Biochemist: The target is the PDZ domain of human protein lin-7 homolog B: VVELPKTDEGLGFNIMGGKEQNSPIYISRVIPGGVADRHGGLKRGDQLLSVNGVSVEGEQHEKAVELLKAAQGSVKLVVRYTP

The starting design is a 91-residue minibinder: SNMFRAIVAFLRQQLPVLSGRRRRIVRRFLERVNPEVGLQFIDFVALYANGKPDERPEVRRLLRRVARKVGLSLDEIKVLADISAKGFSRV

Here is the predicted structure of the unmutated complex.
Amino acid sequence: VVELPKTDEGLGFNIMGGKEQNSPIYISRVIPGGVADRHGGLKRGDQLLSVNGVSVEGEQHEKAVELLKAAQGSVKLVVRYTP
Amino acid sequence: SNMFRAIVAFLRQQLPVLSGRRRRIVRRFLERVNPEVGLQFIDFVALYANGKPDERPEVRRLLRRVARKVGLSLDEIKVLADISAKGFSRV
């Protein structure tokens, strides 16, 4: 579990993939100097499994974006690295 | 890697709805890409989607590297990035 503060600068990473892309949702980039980078624990290639206890496995890309952007205060992410 | 397979699958999904030059660019890329170059391309797409790619030297260097490795022009890699960016989001 990675817990990140939600700030005006966002969470500081990109995602790719989703149900409509026939793909799991992956962390495609951790933005250097951003929140996720400074906090640690997220790496490029991690699969995003859940956001604040809500599963994004098998979900659309836009649903994951919605959950990440709607989070307030902090966000708890569950990820899994699959090389 | 799984991310390499994901970007390849995404680009293949675009072929039926693309035509002309864009379809040819995607097809040429898919014929030549390997896992190392594919991951470098994913890095480029993420940086490209974050804006102002021509103003950042590290982004330009990555663009040139990917373009050289697959034998496409710089503009053609940017076309691929535009197509691929629909599947990327910054949060």
């Amino acid at each position: 579990v990675v817990e990140l503060p939600k700030t005006d600068e966002g969470l500081g990473f990109n995602i790719m993939g989703g149900k409509e892309q026939n793909s799991p949702i992956y962390i495609s980039r951790v933005i250097p100097g951003g929140v996720a980078d400074r906090h640690g624990g997220l790496k490029r290639g991690d699969q995003l499994l859940s956001v604040n206890g809500v599963s994004v496995e098998g979900e659309q890309h836009e649903k994951a974006v919605e959950l990440l952007k709607a989070a307030q205060g902090s966000v708890k992410l569950v990820v899994r690295y699959t090389p | 890697s799984n991310m390499f397979r994901a970007i390849v699958a995404f680009l293949r999904q675009q072929l039926p709805v693309l035509s002309g030059r864009r379809r040819r660019i995607v097809r040429r890329f898919l014929e030549r890409v390997n896992p190392e170059v594919g991951l470098q391309f994913i890095d480029f797409v993420a940086l490209y989607a974050n804006g102002k790619p021509d103003e950042r030297p590290e982004v330009r260097r990555l663009l040139r590297r990917v373009a050289r490795k697959v034998g496409l022009s710089l503009d053609e890699i940017k076309v691929l990035a535009d197509i691929s960016a629909k599947g990327f989001s910054r949060v």

How does it sit on the target?

Structural biologist: Every structure and outcome here is computed, and would need an experiment to confirm it. The binder's C-terminal tail, Gly87 to Val91, lies in the peptide groove and pairs with the target's backbone, with Val91 against target Phe13 and Leu68. Alongside, the binder's first and third helices cover target Met16, Tyr26, Arg29 and Arg44.

Biochemist: What happens with Ser89Asn and Arg90Leu in the tail?

Structural biologist: That candidate ranks lower than the start. Asn89 keeps serine's hydrogen bonds to target Ile15 and His61 but loses the backbone bond to Asn14, and its packing shifts from His61 to Val65. Leu90 adds target Phe13 and Asn14 to arginine's Ile31 contact, so touching more residues is not enough.

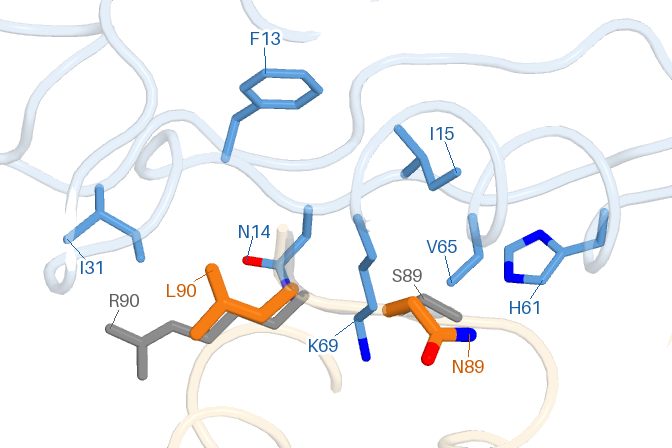
Ser89Asn and Arg90Leu, with old side chains gray and new ones orange, near target Asn14, Ile31 and His61 in blue. These views use one predicted model apiece and draw its polar contacts as dashes; some don't hold up in repeat predictions, and the text doesn't count them.

Biochemist: And Ser89Pro with Val91Leu?

Structural biologist: It ranks far lower, and cannot be placed reliably on the target. Proline lacks the backbone NH used in strand pairing, so it plausibly disrupts the pairing with target Ile15, though the larger terminal leucine could contribute.

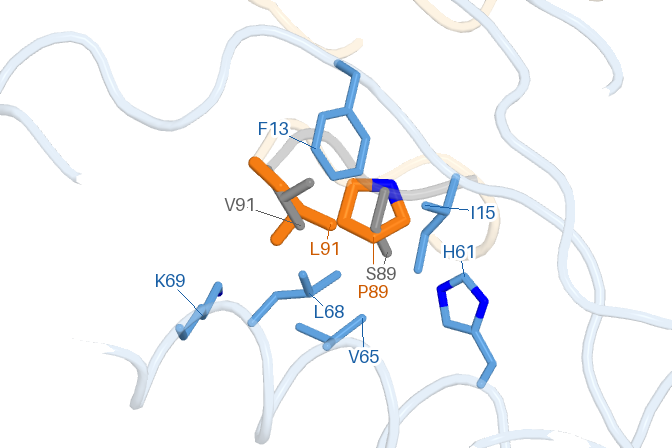
Ser89Pro and Val91Leu with target Phe13, Ile15, His61 and Leu68.

Biochemist: What about Phe10Leu and Leu39Gln, in the first and third helices?

Structural biologist: The ranking hardly moves, so the start remains the best design so far. Leu10 rests on target Gln21 as phenylalanine does. Gln39 lies against target Arg44 in place of a backbone hydrogen bond, while binder Gln13 gains a bond to the backbone of target Glu20.

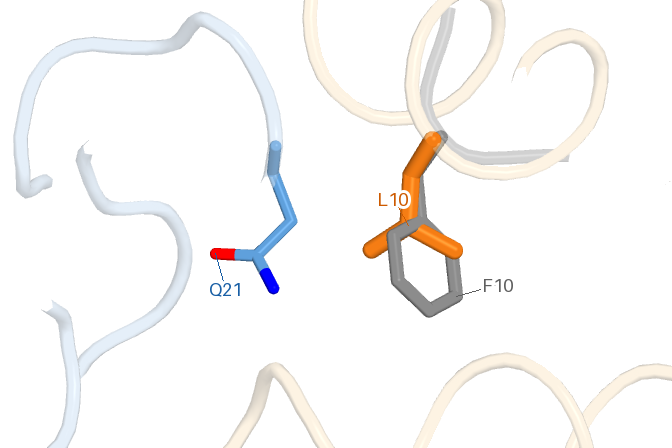
Phe10Leu beside target Gln21.

Biochemist: How do Met3Ile and Leu63Ala fare?

Structural biologist: They give a better predicted binder, which becomes the best design so far. In the first helix, Ile3 keeps target Met16, Tyr26 and Arg44 but leaves Gly45. Binder Asn2 now bonds to that glycine's backbone, and binder Arg5 to the backbone of target Pro83. Position 63, in the fourth helix, has no lasting target contact either way. Neither swap can be credited alone.

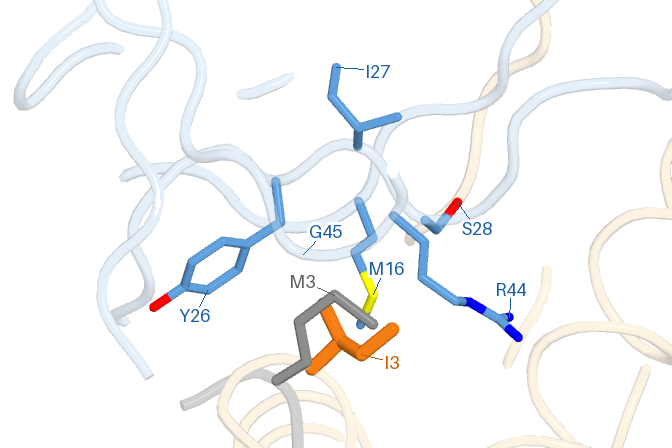
Met3Ile among target Met16, Tyr26, Arg44 and Gly45.

Biochemist: On that background, what do Ile7Arg, Leu47Gly and Phe88Trp do?

Structural biologist: The candidate is expected to be a weaker binder. Arg7 trades a hydrophobic contact with target Met16 for a hydrogen bond to Gln21. Gly47 nearly loses touch with target Arg29, which also has the like charge of binder Arg56 nearby. Trp88 adds target Asn14 to its contacts, but the lost helix packing may matter more.

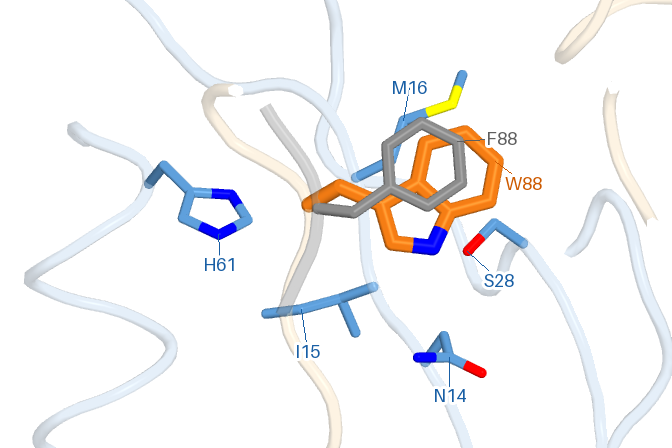
Phe88Trp near target Asn14, Met16 and Ser28.

Biochemist: What about Ile3Met, Asp54Glu and Ser84Asn?

Structural biologist: This ranks higher, and all three swaps are carried forward. The restored methionine reaches target Ser28 and Gly45, binder Leu39 engages target Arg44, and binder Ile42 returns to target Met16, although the bonds to Gly45 and Pro83 go. Positions 54 and 84 make no sustained contact. Since candidates improve with position 3 changing in either direction, I can't say methionine beats isoleucine.

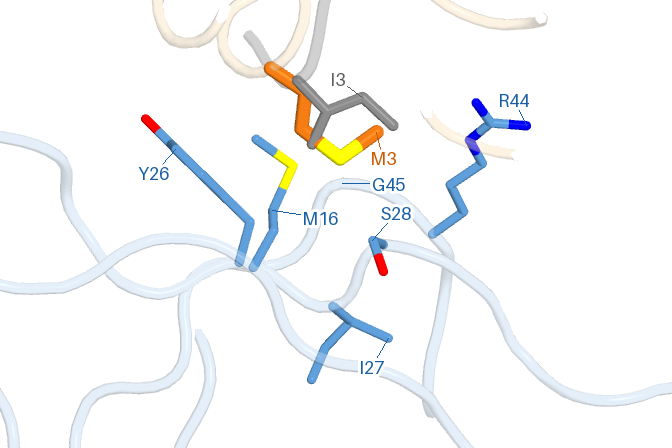
Ile3Met among target Met16, Tyr26, Ser28, Arg44 and Gly45.

Biochemist: And Phe88Ile with Arg90Asn?

Structural biologist: That is a poorer predicted binder. Ile88 still meets target Met16, while Asn90 exchanges packing on target Ile31 for a hydrogen bond to Asn14. Binder Gly87 loses its backbone bond to target His61. The flat ring and long arginine may seat the strand better than these shorter side chains.

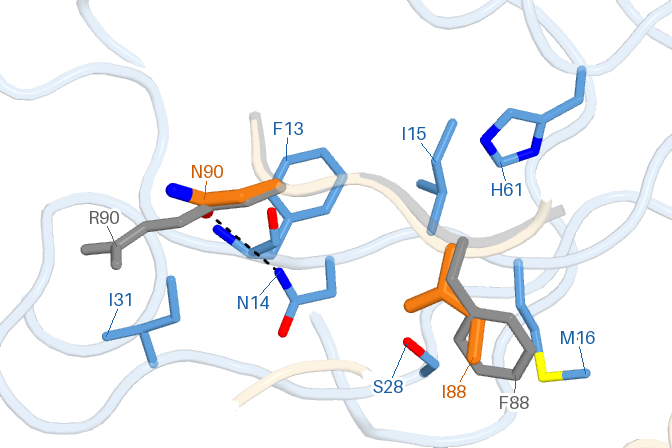
Phe88Ile and Arg90Asn with target Asn14, Met16, Ile31 and His61.

Biochemist: What comes of Ile42Glu and Arg90Val?

Structural biologist: A far lower ranking, with no dependable bound arrangement. Beforehand, Ile42 in the third helix lies on target Met16, and Arg90 on target Ile31. Putting a carboxylate against methionine is probably costly, but its effect cannot be separated from the valine's.

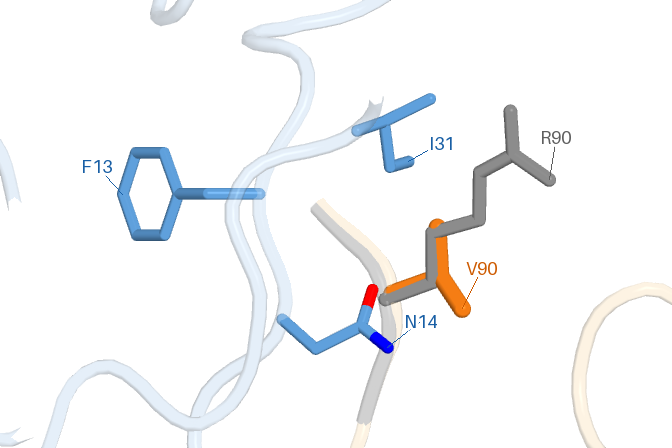
Arg90Val with target Phe13, Asn14 and Ile31.

Biochemist: And Asn84Thr with Lys86Pro, just before the tail?

Structural biologist: It ranks about level and is not kept. Position 84 stays off the target, and Pro86 only grazes target His61, where lysine also brushes Gln21 and Glu62. Binder Glu55 gains a salt bridge to target Arg29, while binder Ala46 leaves target Asn14.

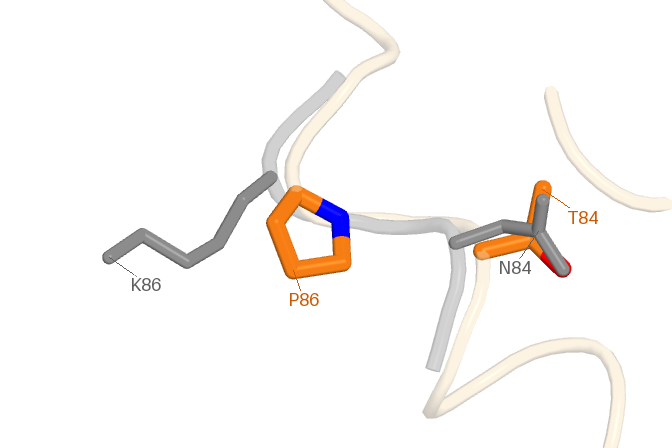
Asn84Thr and Lys86Pro, with no target residue close enough to draw.

Biochemist: What about Gly20Pro and Val59Ala, in the second and fourth helices?

Structural biologist: This candidate is expected to be a stronger binder and becomes the best design so far. Neither position holds a target contact before or after. Elsewhere, binder Glu55 forms a salt bridge with target Arg29, and binder Arg90 comes near that same positive charge. The bridge also appears in the preceding, level candidate, so the contacts don't explain the gain. An effect on the binder's own fold is possible.

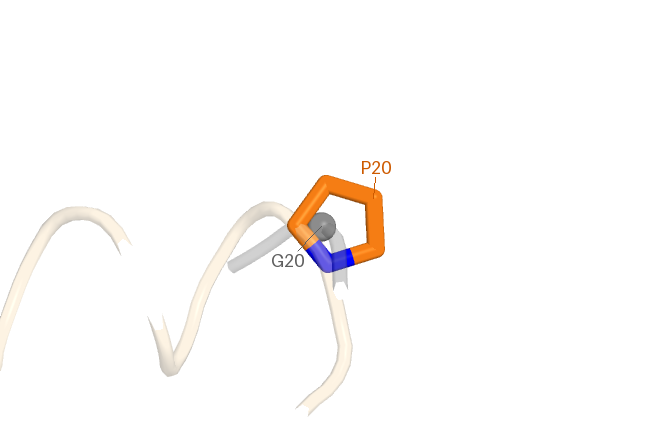
Gly20Pro, with no target residue close enough to draw.

Biochemist: How about Leu18Phe and Ala49Val?

Structural biologist: The rank is essentially unchanged, and neither is retained. Both positions, one in a loop and one in the third helix, remain off the interface despite the added bulk. Binder Ile7 picks up target Met16, while binder Gly87 loses its bond to target His61.

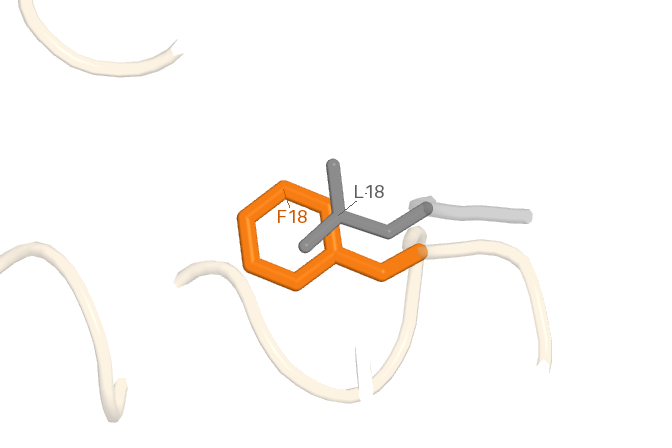
Leu18Phe, with no target residue close enough to draw.

Biochemist: What do Asn50Ser and Glu55Ile do?

Structural biologist: They make a poorer predicted binder. Ser50 gives up a faint contact with target Asn14, and uncharged Ile55 cannot form the salt bridge to target Arg29. Binder Arg90 no longer sits close to that arginine, but the relief apparently falls short. The lost bridge is a plausible cause, though it is not isolated.

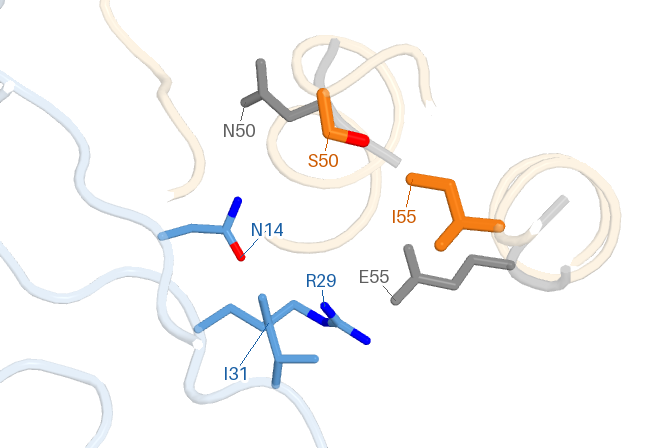
Asn50Ser and Glu55Ile near target Asn14, Arg29 and Ile31.

Biochemist: And Ile42Leu with Val91Met?

Structural biologist: It ranks about the same, so the best design so far stands. Leu42 covers target Met16 as isoleucine does. Met91 preserves valine's contacts, adding a backbone bond to target Gly12 and packing against Leu11 and Val65. Both sites seem to tolerate another hydrophobic side chain, without an evident benefit.

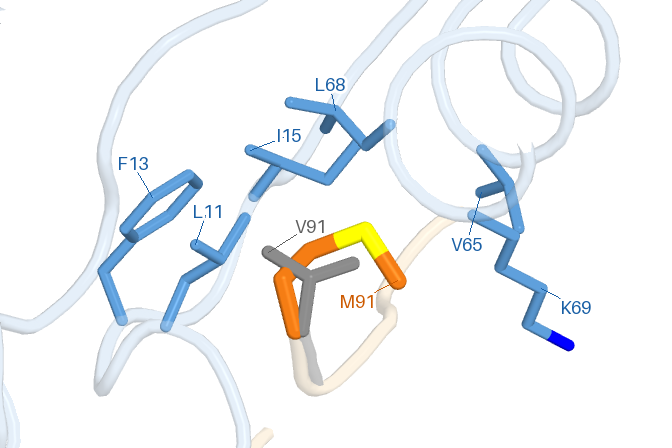
Val91Met among target Leu11, Phe13, Val65 and Leu68.

Biochemist: What happens with Asn2Val and Gly87Tyr?

Structural biologist: The result is expected to be a much weaker binder. Val2 stays against target Tyr26 but cannot make asparagine's hydrogen bond to the Thr82 backbone. Tyr87 keeps the pairing with target Gly17 and spreads over Glu20, Gln21 and His61, while binder Ser89 stops packing on that histidine. The missing bond, crowding in the groove, or both could be responsible.

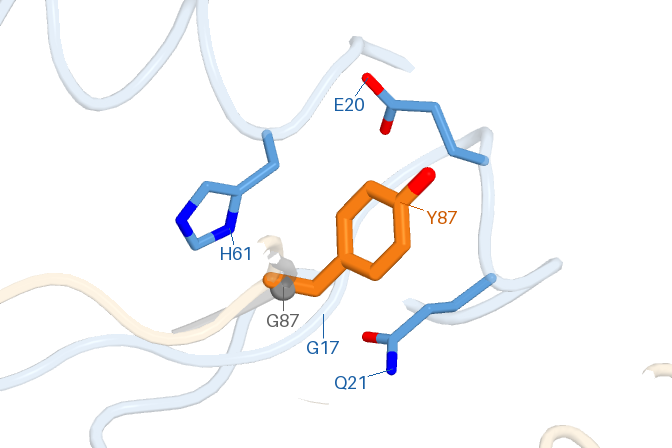
Gly87Tyr near target Gly17, Glu20, Gln21 and His61.

Biochemist: And Lys86His with Phe88Asp?

Structural biologist: That ranks lower. His86 remains peripheral, while Asp88 abandons target Met16 for hydrogen bonds to Asn14 and Ser28. Other contacts appear, including a salt bridge from binder Asp43 to target Arg29, but binder Gly87 and Ser89 lose backbone bonds to target His61 and Asn14, respectively. The new polar contacts seem a poor exchange for hydrophobic cover and a well-seated strand.

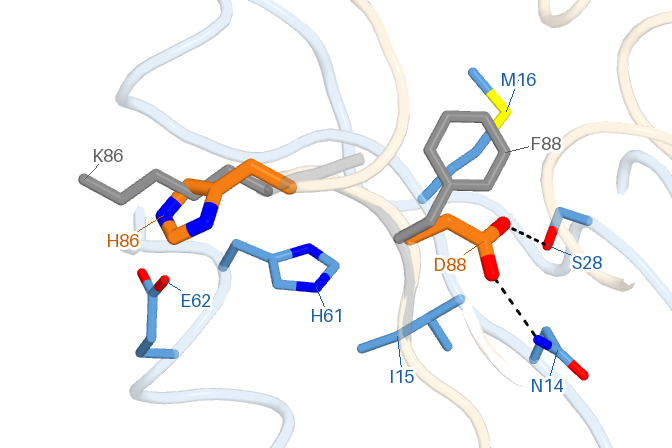
Lys86His and Phe88Asp with target Asn14, Met16, Ser28 and His61.

Biochemist: What about Asn2Val paired with Asp43Tyr?

Structural biologist: It is a far poorer predicted binder. Val2 again loses the bond to target Thr82. Tyr43 touches and hydrogen bonds to target Arg44 but lacks aspartate's charge for the salt bridge, and binder Leu39 lets go of that arginine too. Both candidates with Asn2Val fall sharply, which casts suspicion on it without clearing its partners.

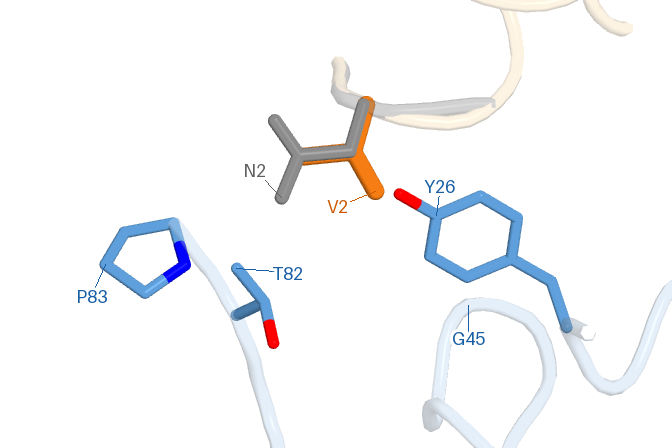
Asn2Val near target Tyr26, Gly45, Thr82 and Pro83.

Biochemist: How do Ala6Tyr and Phe88Met fare?

Structural biologist: They rank lower. In the first helix, Ala6 only skims target Ser23 and Tyr26, whereas Tyr6 lies against Met16, Gln21 and Ser23. Met88 keeps target Met16 and adds Ser28. New hydrogen bonds form elsewhere, yet binder Gly87 loses its bond to target His61. The contacts offer no clear explanation.

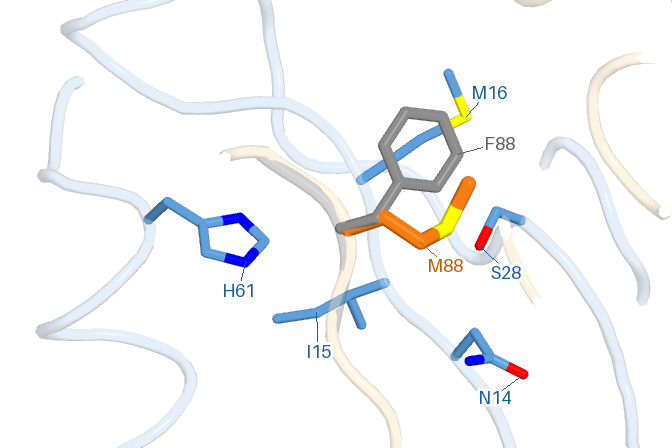
Phe88Met near target Asn14, Met16, Ser28 and His61.

Biochemist: And Lys86Glu with Phe88Tyr?

Structural biologist: Weaker binding is predicted. Tyr88 still sits on target Met16, and Glu86 merely brushes target Gln21 and His61, so the contacts reveal little. Reversing a charge near target Glu62, or adding a hydroxyl beside methionine, might carry a cost.

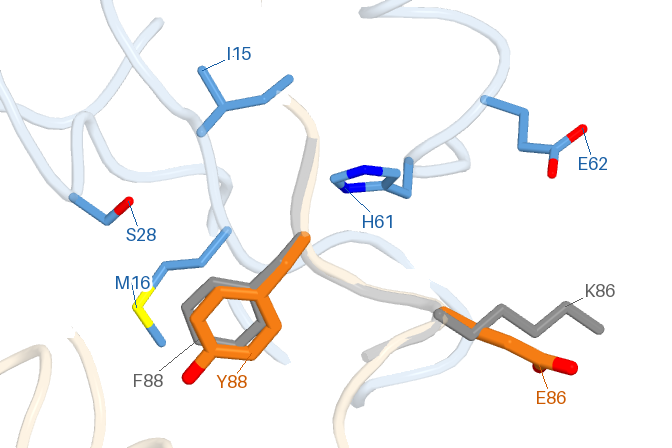
Lys86Glu and Phe88Tyr with target Met16, His61 and Glu62.

Biochemist: What about Ala6Val and Phe10Leu?

Structural biologist: This candidate ranks lower. Val6 gains packing on target Met16 and Ser23, binder Ile7 also reaches that methionine, and Leu10 keeps target Gln21. Phe10Leu appears earlier in a level candidate, and both candidates that enlarge Ala6 decline, so position 6 may prefer a small residue.

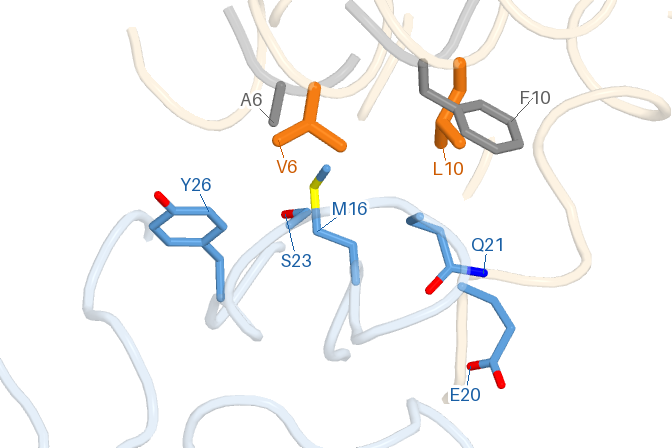
Ala6Val and Phe10Leu near target Met16, Gln21 and Ser23.

Biochemist: Which design is best overall?

Structural biologist: The one carrying Gly20Pro, Asp54Glu, Val59Ala, Leu63Ala and Ser84Asn, with Met3 restored. It ranks far higher than the start, although none of those five positions holds a steady target contact, so their effect is presumably indirect.

Its sequence is: SNMFRAIVAFLRQQLPVLSPRRRRIVRRFLERVNPEVGLQFIDFVALYANGKPEERPEARRLARRVARKVGLSLDEIKVLADINAKGFSRV

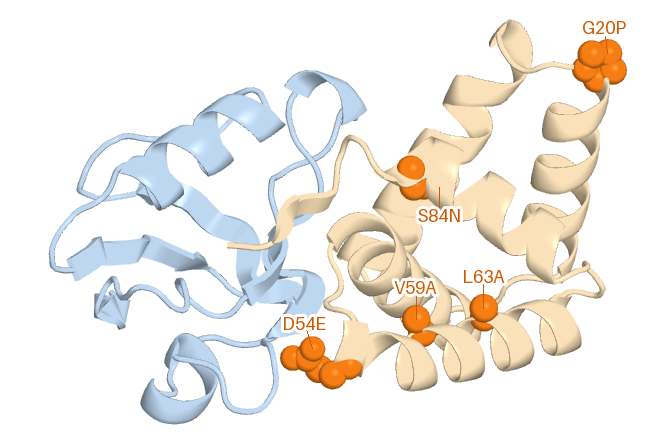
The whole final complex, with the target pale blue, the binder pale orange and side chains that differ from the start as orange spheres.

Biochemist: So what does this target want from a binder?

Structural biologist: The predictions favor a C-terminal strand paired along the groove: a small Gly87, Ser89 bonding to target Ile15 and His61, a long Arg90 against target Ile31, and a hydrophobic valine or methionine at 91 against target Phe13 and Leu68. Beside it, they favor nonpolar cover for target Met16 from binder Met3, Phe88 and isoleucine or leucine at 42. Acidic binder Asp43 and Glu55 complement target Arg44 and Arg29, and binder Asn2 supplies a hydrogen bond to the target's backbone.

Because the swaps come in groups, individual preferences remain inferences. Still, the predictions argue against proline within the binder's strand, a charge at 42, extra bulk at 6 or 87, valine at 2, replacing Phe88, and removing either of those acidic side chains.